A tryptophan on one of the target's helices sits at the centre of this binding site, with a short loop on one side and the C-terminal helix on the other. The target is an AlpA family transcriptional regulator from Enterobacterales.

Target sequence: MVTSNQPPAQDYPTLEDSIMTKNISLLDNQLVDMRFITKLTGLTDKWFYKLIKDELFPKPIKLGRSSRWKKSEVELWLQQRIADSRGH

Starting minibinder, 80 residues: ESQMNRFVRVLVRYFQDALRRLQRAKRAGGGRLSRAQRRSVRQAIKMAEPMRDEIIDNNGAPELLRQIEELIREFRRLLQ

Here is the predicted structure of the unmutated complex.
């Protein structure tokens, strides 16, 4: 039923490489906040809120006054923006 | 090198690949882009312009600023 996996032959992947290999675990449905996103990317919350307003970044899950995202959605968004330099 | 510069470099490559694909599409369409392709160009500009501002405001690498500015110019050219 559940299969284990893909044997990704990765050597020390960068942030981009980890996202590009689609190593999104089916067991990992963590929620993250804007601080996680800005730490991961180094860009400010201002940039991401402009994208959210223009519907170019995943919509937040509202938990009261807090905003959260599924970690997998953030990582997929990043993966889709990270070019595969090998061209395919 | 800062984390911002690392991530911006990733997005520059993403934009460069997108630009090449859209340029090919425009040539194949007789100098025209479809409505969906034009939307993709406008979305790229909406991402890149505030990224240019982030690079400036946070003293990002000058070569990344040049690359983002060139990309914005080329995407705008596609809409002409």
């Amino acid at each position: 039923m559940v299969t284990s996996n893909q044997p990704p032959a990765q050597d020390y992947p960068t942030l981009e490489d980890s996202i590009m290999t689609k190593n999104i675990s089916l067991l990992d449905n963590q929620l993250v906040d804007m601080r996680f996103i800005t730490k991961l990317t180094g860009l400010t919350d201002k940039w991401f809120y402009k994208l959210i307003k223009d519907e170019l970044f995943p919509k937040p899950i509202k938990l009261g006054r807090s905003s959260r995202w599924k970690k997998s959605e953030v990582e997929l968004w990043l993966q889709q923006r990270i070019a595969d330099s090998r061209g395919h | 090198e800062s984390q911002m510069n690392r991530f911006v470099r990733v997005l520059v490559r993403y934009f460069q690949d997108a630009l090449r694909r859209l340029q090919r599409a425009k040539r194949a369409g007789g100098g025209r882009l479809s409505r969906a392709q034009r939307r993709s160009v406008r979305q790229a500009i909406k991402m890149a312009e505030p990224m240019r501002d982030e690079i400036i405001d946070n003293n990002g690498a000058p070569e990344l600023l040049r690359q983002i500015e060139e990309l914005i110019r080329e995407f705008r050219r596609l809409l002409q």

That tryptophan is Trp47, and the binder's first two helices both rest against it. Each design makes one swap in the template, meaning the best design so far. None of these binders has been made or assayed, so every structure and outcome is a computed prediction.

## Tyrosine at 13

Q: Does the Arg13Tyr variant outperform the starting template?

A: No, it is predicted to bind far worse. Arg13, on binder helix 1, only grazes target Ser85, yet with tyrosine the binder finds no reliable placement. So light a contact does not explain so large a loss.

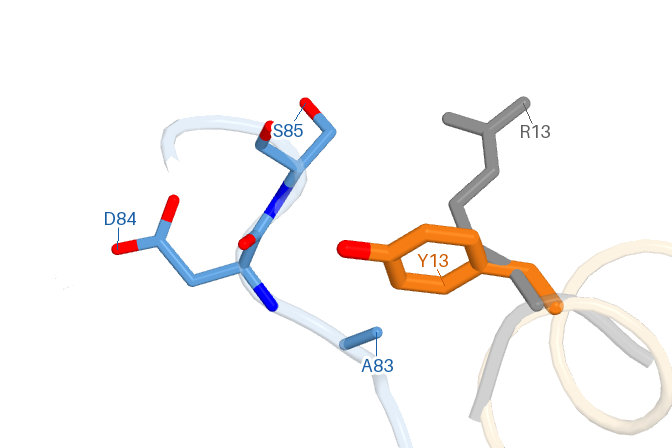
Arg13Tyr laid onto the template's pose, with the old side chain gray, the new one orange, and target Ala83, Asp84 and Ser85 blue. Dashes in these pictures mark polar contacts in a single prediction; the discussion ignores those that don't recur across predictions.

## Tryptophan at 50

Q: Suppose we make Pro50Trp in helix 2. Is that an upgrade?

A: No, a large predicted downgrade. The binder's proline lies against target Trp47 and Lys50, and the variant has no convincing docked structure. A bulky indole probably cannot fit where the compact ring sits.

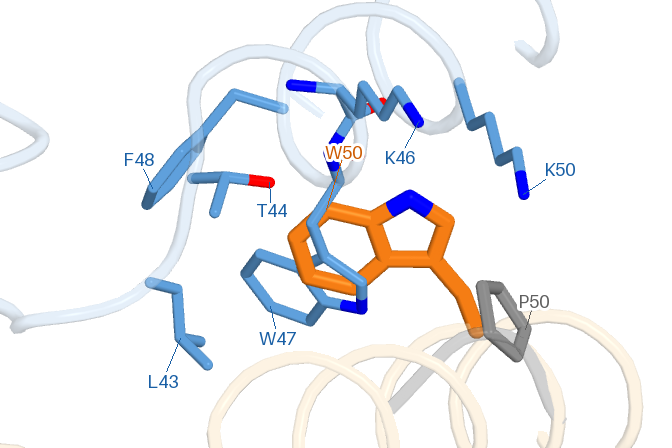
Pro50Trp overlaid on the template's pose, near target Lys46, Trp47 and Lys50.

## Serine at 3

Q: Does Gln3Ser weaken or strengthen the association?

A: It weakens it, by prediction. Gln3, at the start of binder helix 1, hydrogen-bonds to the backbone of target Leu40 and touches Thr41 and Gly42. The serine variant cannot be placed with confidence; its side chain may be too short to reach that backbone.

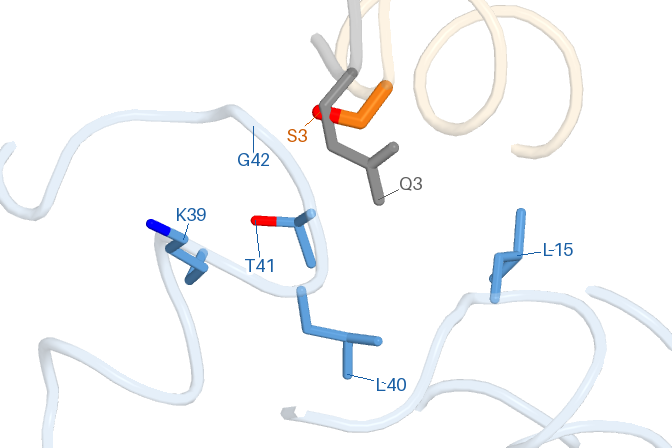
Gln3Ser beside target Leu40, Thr41 and Gly42.

## Tryptophan at 7

Q: Can we say that Phe7Trp beats the template?

A: We cannot; its computed binding falls far short. Phe7, on binder helix 1, nestles among target Thr41, Leu43, Trp47 and Leu78. Tryptophan yields no trustworthy complex, which suggests that this largely hydrophobic pocket has room for a single ring.

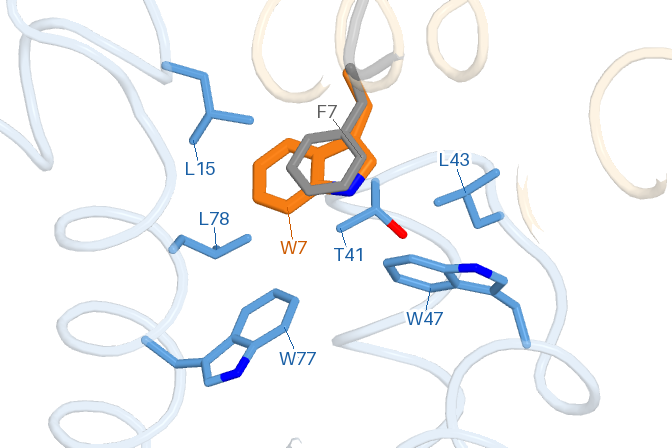
Phe7Trp superimposed on the template's pose, among target Thr41, Leu43, Trp47 and Leu78.

## Leucine at 54

Q: Would swapping in Glu54Leu be a step up?

A: No, it is modelled as a long step down. Glu54, on binder helix 2, lies along target Leu43, Thr44 and Trp47 and hydrogen-bonds to Thr44. Leucine's side chain cannot make that bond, which may be why the variant has no settled pose.

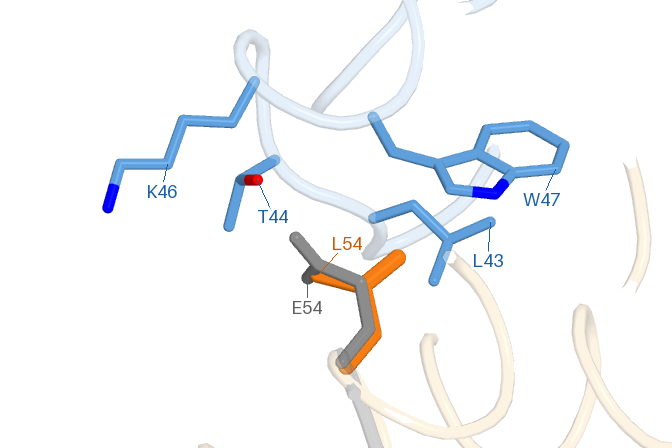
Glu54Leu laid onto the template's pose, by target Leu43, Thr44, Lys46 and Trp47.

## Glutamine at 50

Q: Does Pro50Gln loosen or tighten the binder's hold?

A: It is expected to loosen it greatly. With the proline that meets target Trp47 and Lys50 gone, no dependable pose emerges. Flexible, polar glutamine and rigid tryptophan both fare badly, so the spot seems to need proline's small size or its effect on helix shape.

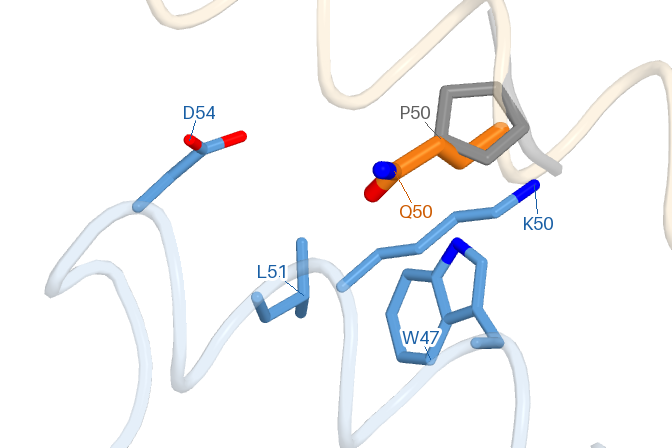
Pro50Gln overlaid on the template's pose, facing target Trp47, Lys50, Leu51 and Asp54.

## Asparagine at 43

Q: Is it fair to say that Gln43Asn outperforms the template?

A: Yes, predicted binding is far better, and this design becomes the template. Both amides, on binder helix 2, rest on target Leu56, while further along, binder Glu54 gains a hydrogen bond to the backbone of target Thr44. Losing one methylene may let the helix settle more snugly.

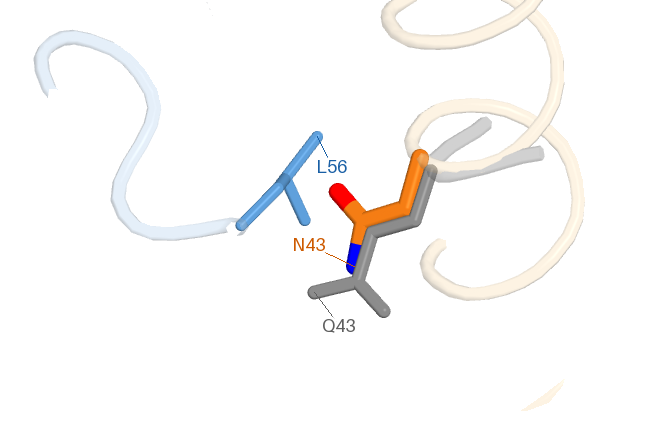
Gln43Asn next to target Leu56.

## Methionine at 3

Q: Suppose we add Gln3Met. Is that an upgrade?

A: No, a computed downgrade. Methionine keeps glutamine's contact with target Thr41 and Gly42 but gives up the hydrogen bond to the Leu40 backbone. Taken with serine, this suggests that the position needs both reach and a hydrogen-bond donor.

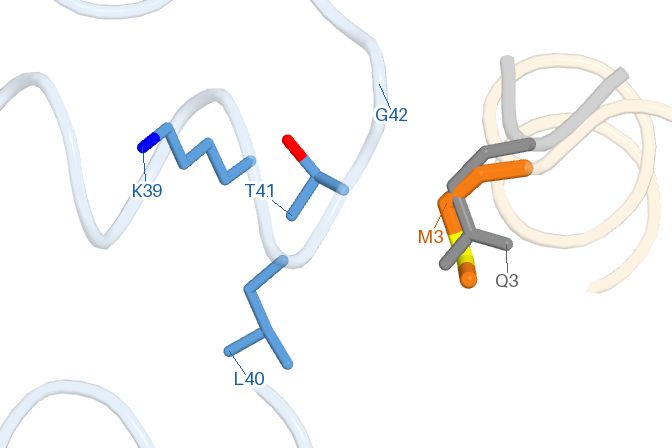
Gln3Met alongside target Lys39, Leu40, Thr41 and Gly42.

## Asparagine at 17

Q: Does Asp17Asn weaken or strengthen the association?

A: It strengthens the predicted association and joins Asn43 in the template. Asp17, on binder helix 1, has no lasting contact with the target. Asparagine hydrogen-bonds to the backbone of target Asp84 and Ser85 and touches His88. Its amide can donate to carbonyls, as a carboxylate cannot, and shedding a negative charge near Asp84 may also help.

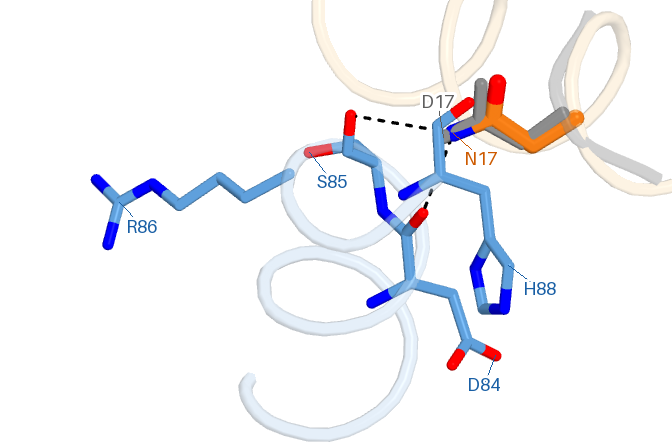
Asp17Asn with target Asp84, Ser85, Arg86 and His88.

## Histidine at 14

Q: Does Tyr14His outdo the template?

A: No, it is predicted to underperform. Tyr14, on binder helix 1, spans target Arg81, Asp84 and Ser85. Histidine adds a hydrogen bond to Asp84 but leaves Ser85, and binder Asn17 loses its bond to that serine's backbone. The new bond apparently does not repay the smaller ring's lost coverage.

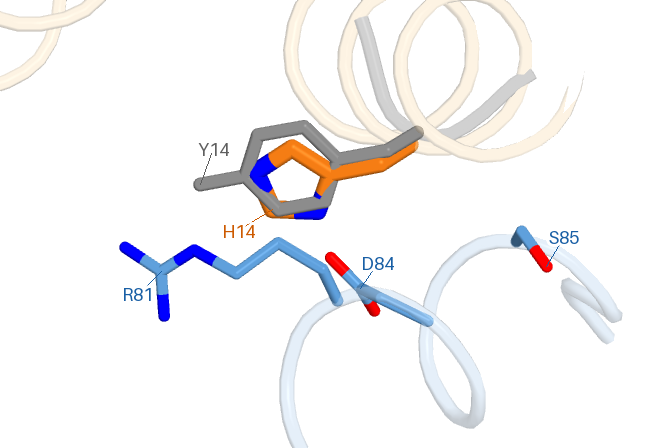
Tyr14His against target Arg81, Asp84 and Ser85.

## Histidine at 3

Q: If we swap in Gln3His, is binding any better?

A: No, the prediction is more of a wash, and Gln3 stays. Histidine keeps the bond to the backbone of target Leu40 and adds one to that of Lys39. However, contact with target Thr41 goes, as does binder Glu54's bond to the target's Thr44 backbone. Gains and losses seem to cancel.

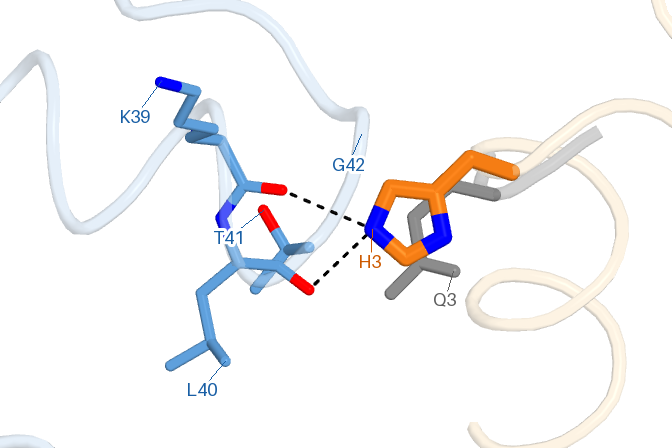
Gln3His near target Lys39, Leu40, Thr41 and Gly42.

## Glutamate at 13

Q: Does Arg13Glu make the association weaker or stronger?

A: Weaker, as modelled. Either side chain touches target Ser85, so the contacts leave this unexplained. Both tyrosine and glutamate remove a positive charge, which may matter near the target's acidic Asp84.

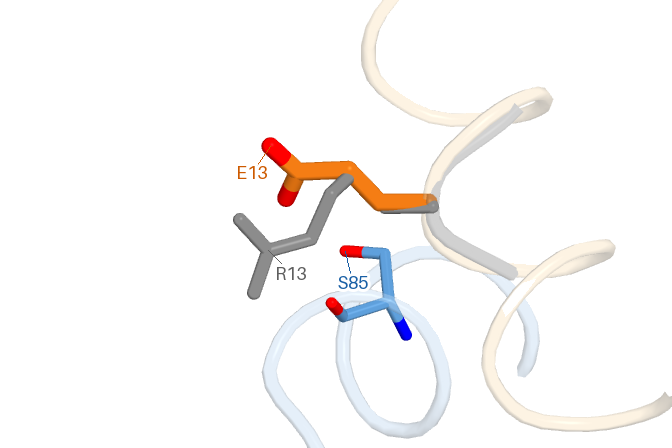
Arg13Glu beside target Ser85.

## Leucine at 51

Q: Can we say that the binder's Met51Leu variant outperforms the template?

A: We can; it is predicted to bind better, and the swap is carried forward. From helix 2, methionine touches only target Trp47, whereas leucine reaches Leu43 too. Binder Met47 stops packing against the tryptophan, but the branched leucine plausibly fills this hydrophobic patch well enough to outweigh that.

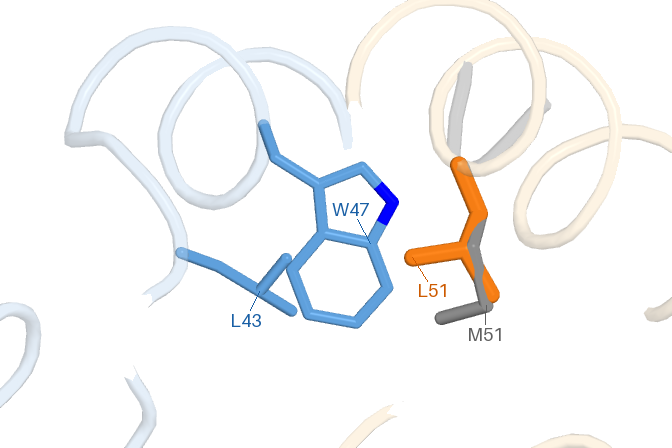
Met51Leu against target Leu43 and Trp47.

## Threonine at 68

Q: Suppose we try Ile68Thr in helix 3. Would that be an upgrade?

A: No, computed binding is about level, and the template keeps isoleucine. Neither residue makes sustained contact with the target, which probably explains the indifference.

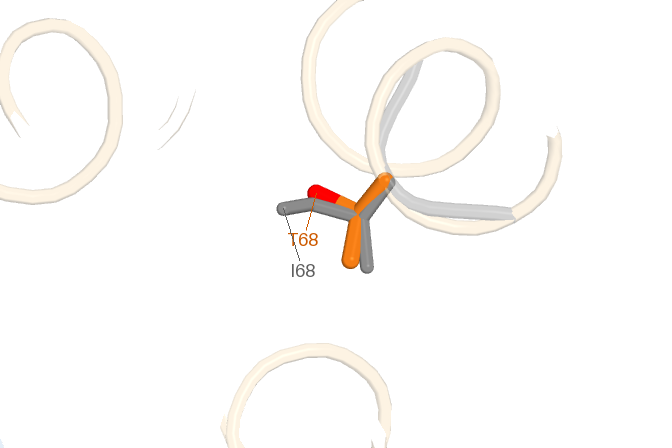
Ile68Thr, with no target residue close enough to be drawn.

## Isoleucine at 54

Q: Does Glu54Ile tighten or loosen the binder's hold?

A: It is predicted to loosen it sharply. Binder Glu54 now bonds to both the side chain and the backbone of target Thr44, and with isoleucine the complex has no well-defined arrangement. As with leucine, a hydrocarbon appears unable to stand in for this polar anchor.

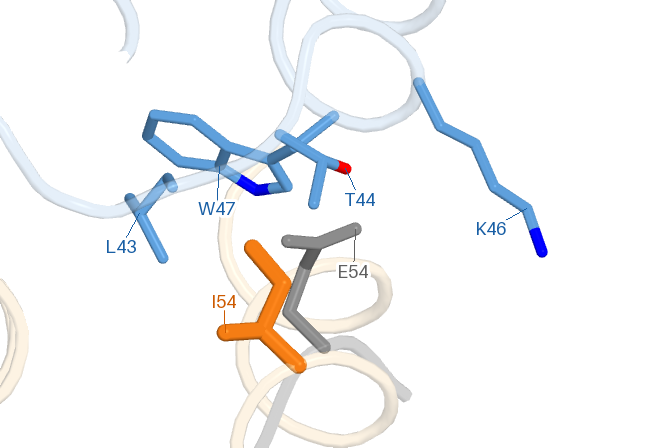
Glu54Ile superimposed on the template's pose, by target Leu43, Thr44, Lys46 and Trp47.

## Histidine at 14, with leucine at 51

Q: With Leu51 now in the binder, does Tyr14His beat the template?

A: No, its expected binding is again worse. Histidine bonds to target Asp84 and keeps Arg81 but loses Ser85. This time binder Asn17 gives up no bond, which points to tyrosine's own broader packing as the likelier cause.

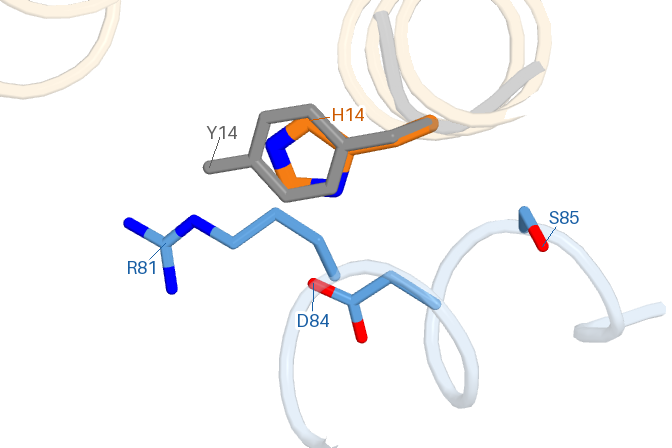
Tyr14His facing target Arg81, Asp84 and Ser85.

## Aspartate at 54

Q: Would the binder swap Glu54Asp be a step up?

A: No, a steep predicted step down. Aspartate keeps the hydrogen bonds to target Thr44 but no longer touches Leu43 or Trp47, although binder Phe7 gains contact with that tryptophan. Taken together, the swaps here suggest that glutamate's carboxylate and its length are both needed.

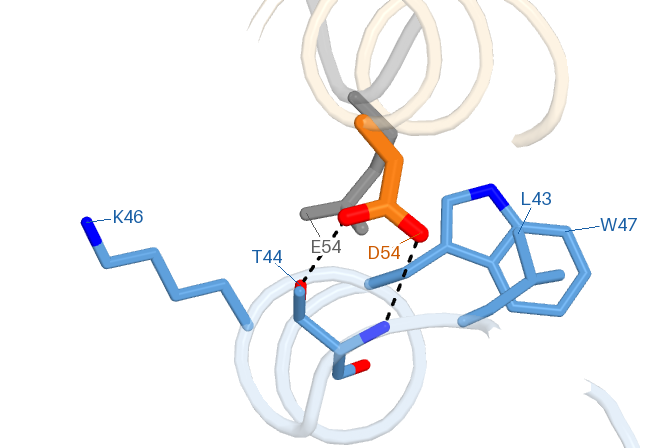
Glu54Asp with target Leu43, Thr44, Lys46 and Trp47.

## What this target asks of a binder

The best design carries Asp17Asn/Gln43Asn/Met51Leu. It is predicted to bind far better than the start, with a confidently modelled interface.

Final sequence: ESQMNRFVRVLVRYFQNALRRLQRAKRAGGGRLSRAQRRSVRNAIKMAEPLRDEIIDNNGAPELLRQIEELIREFRRLLQ

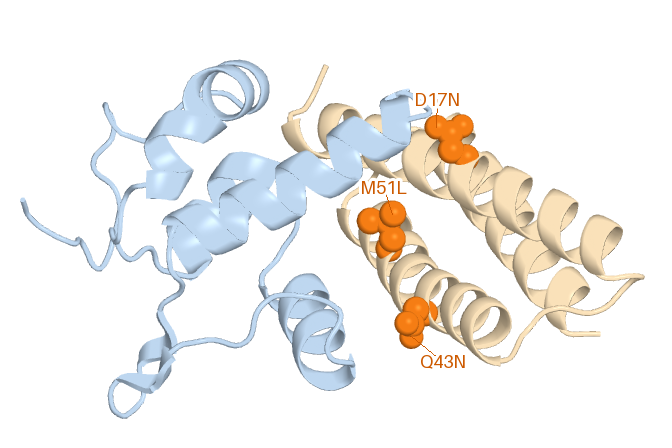
The whole final complex, with the target pale blue, the binder pale orange, and the side chains that differ from the start as orange spheres.

Around target Trp47 and Leu43, the predictions favor closely fitted hydrophobic side chains: binder Phe7, Pro50 and Leu51. Beside them they favor glutamate at 54, which packs on the same patch while bonding to target Thr44. Binder Met4, Val10, Leu11 and Met47 add further packing, and binder Asp57 forms a salt bridge with target Lys46, though no swap tests these.

At the edges, the predictions favor donors that reach the target's backbone: glutamine or histidine at binder position 3, and asparagine at 17. They also prefer the shorter amide of binder Asn43 against target Leu56, and binder Arg13 and Tyr14 along the target's C-terminal helix.

In the binder, they count against extra bulk at 7 or 50, a shorter or purely hydrophobic side chain at 54, serine or methionine at 3, histidine at 14, tyrosine at 13, and an acid at 13 or 17.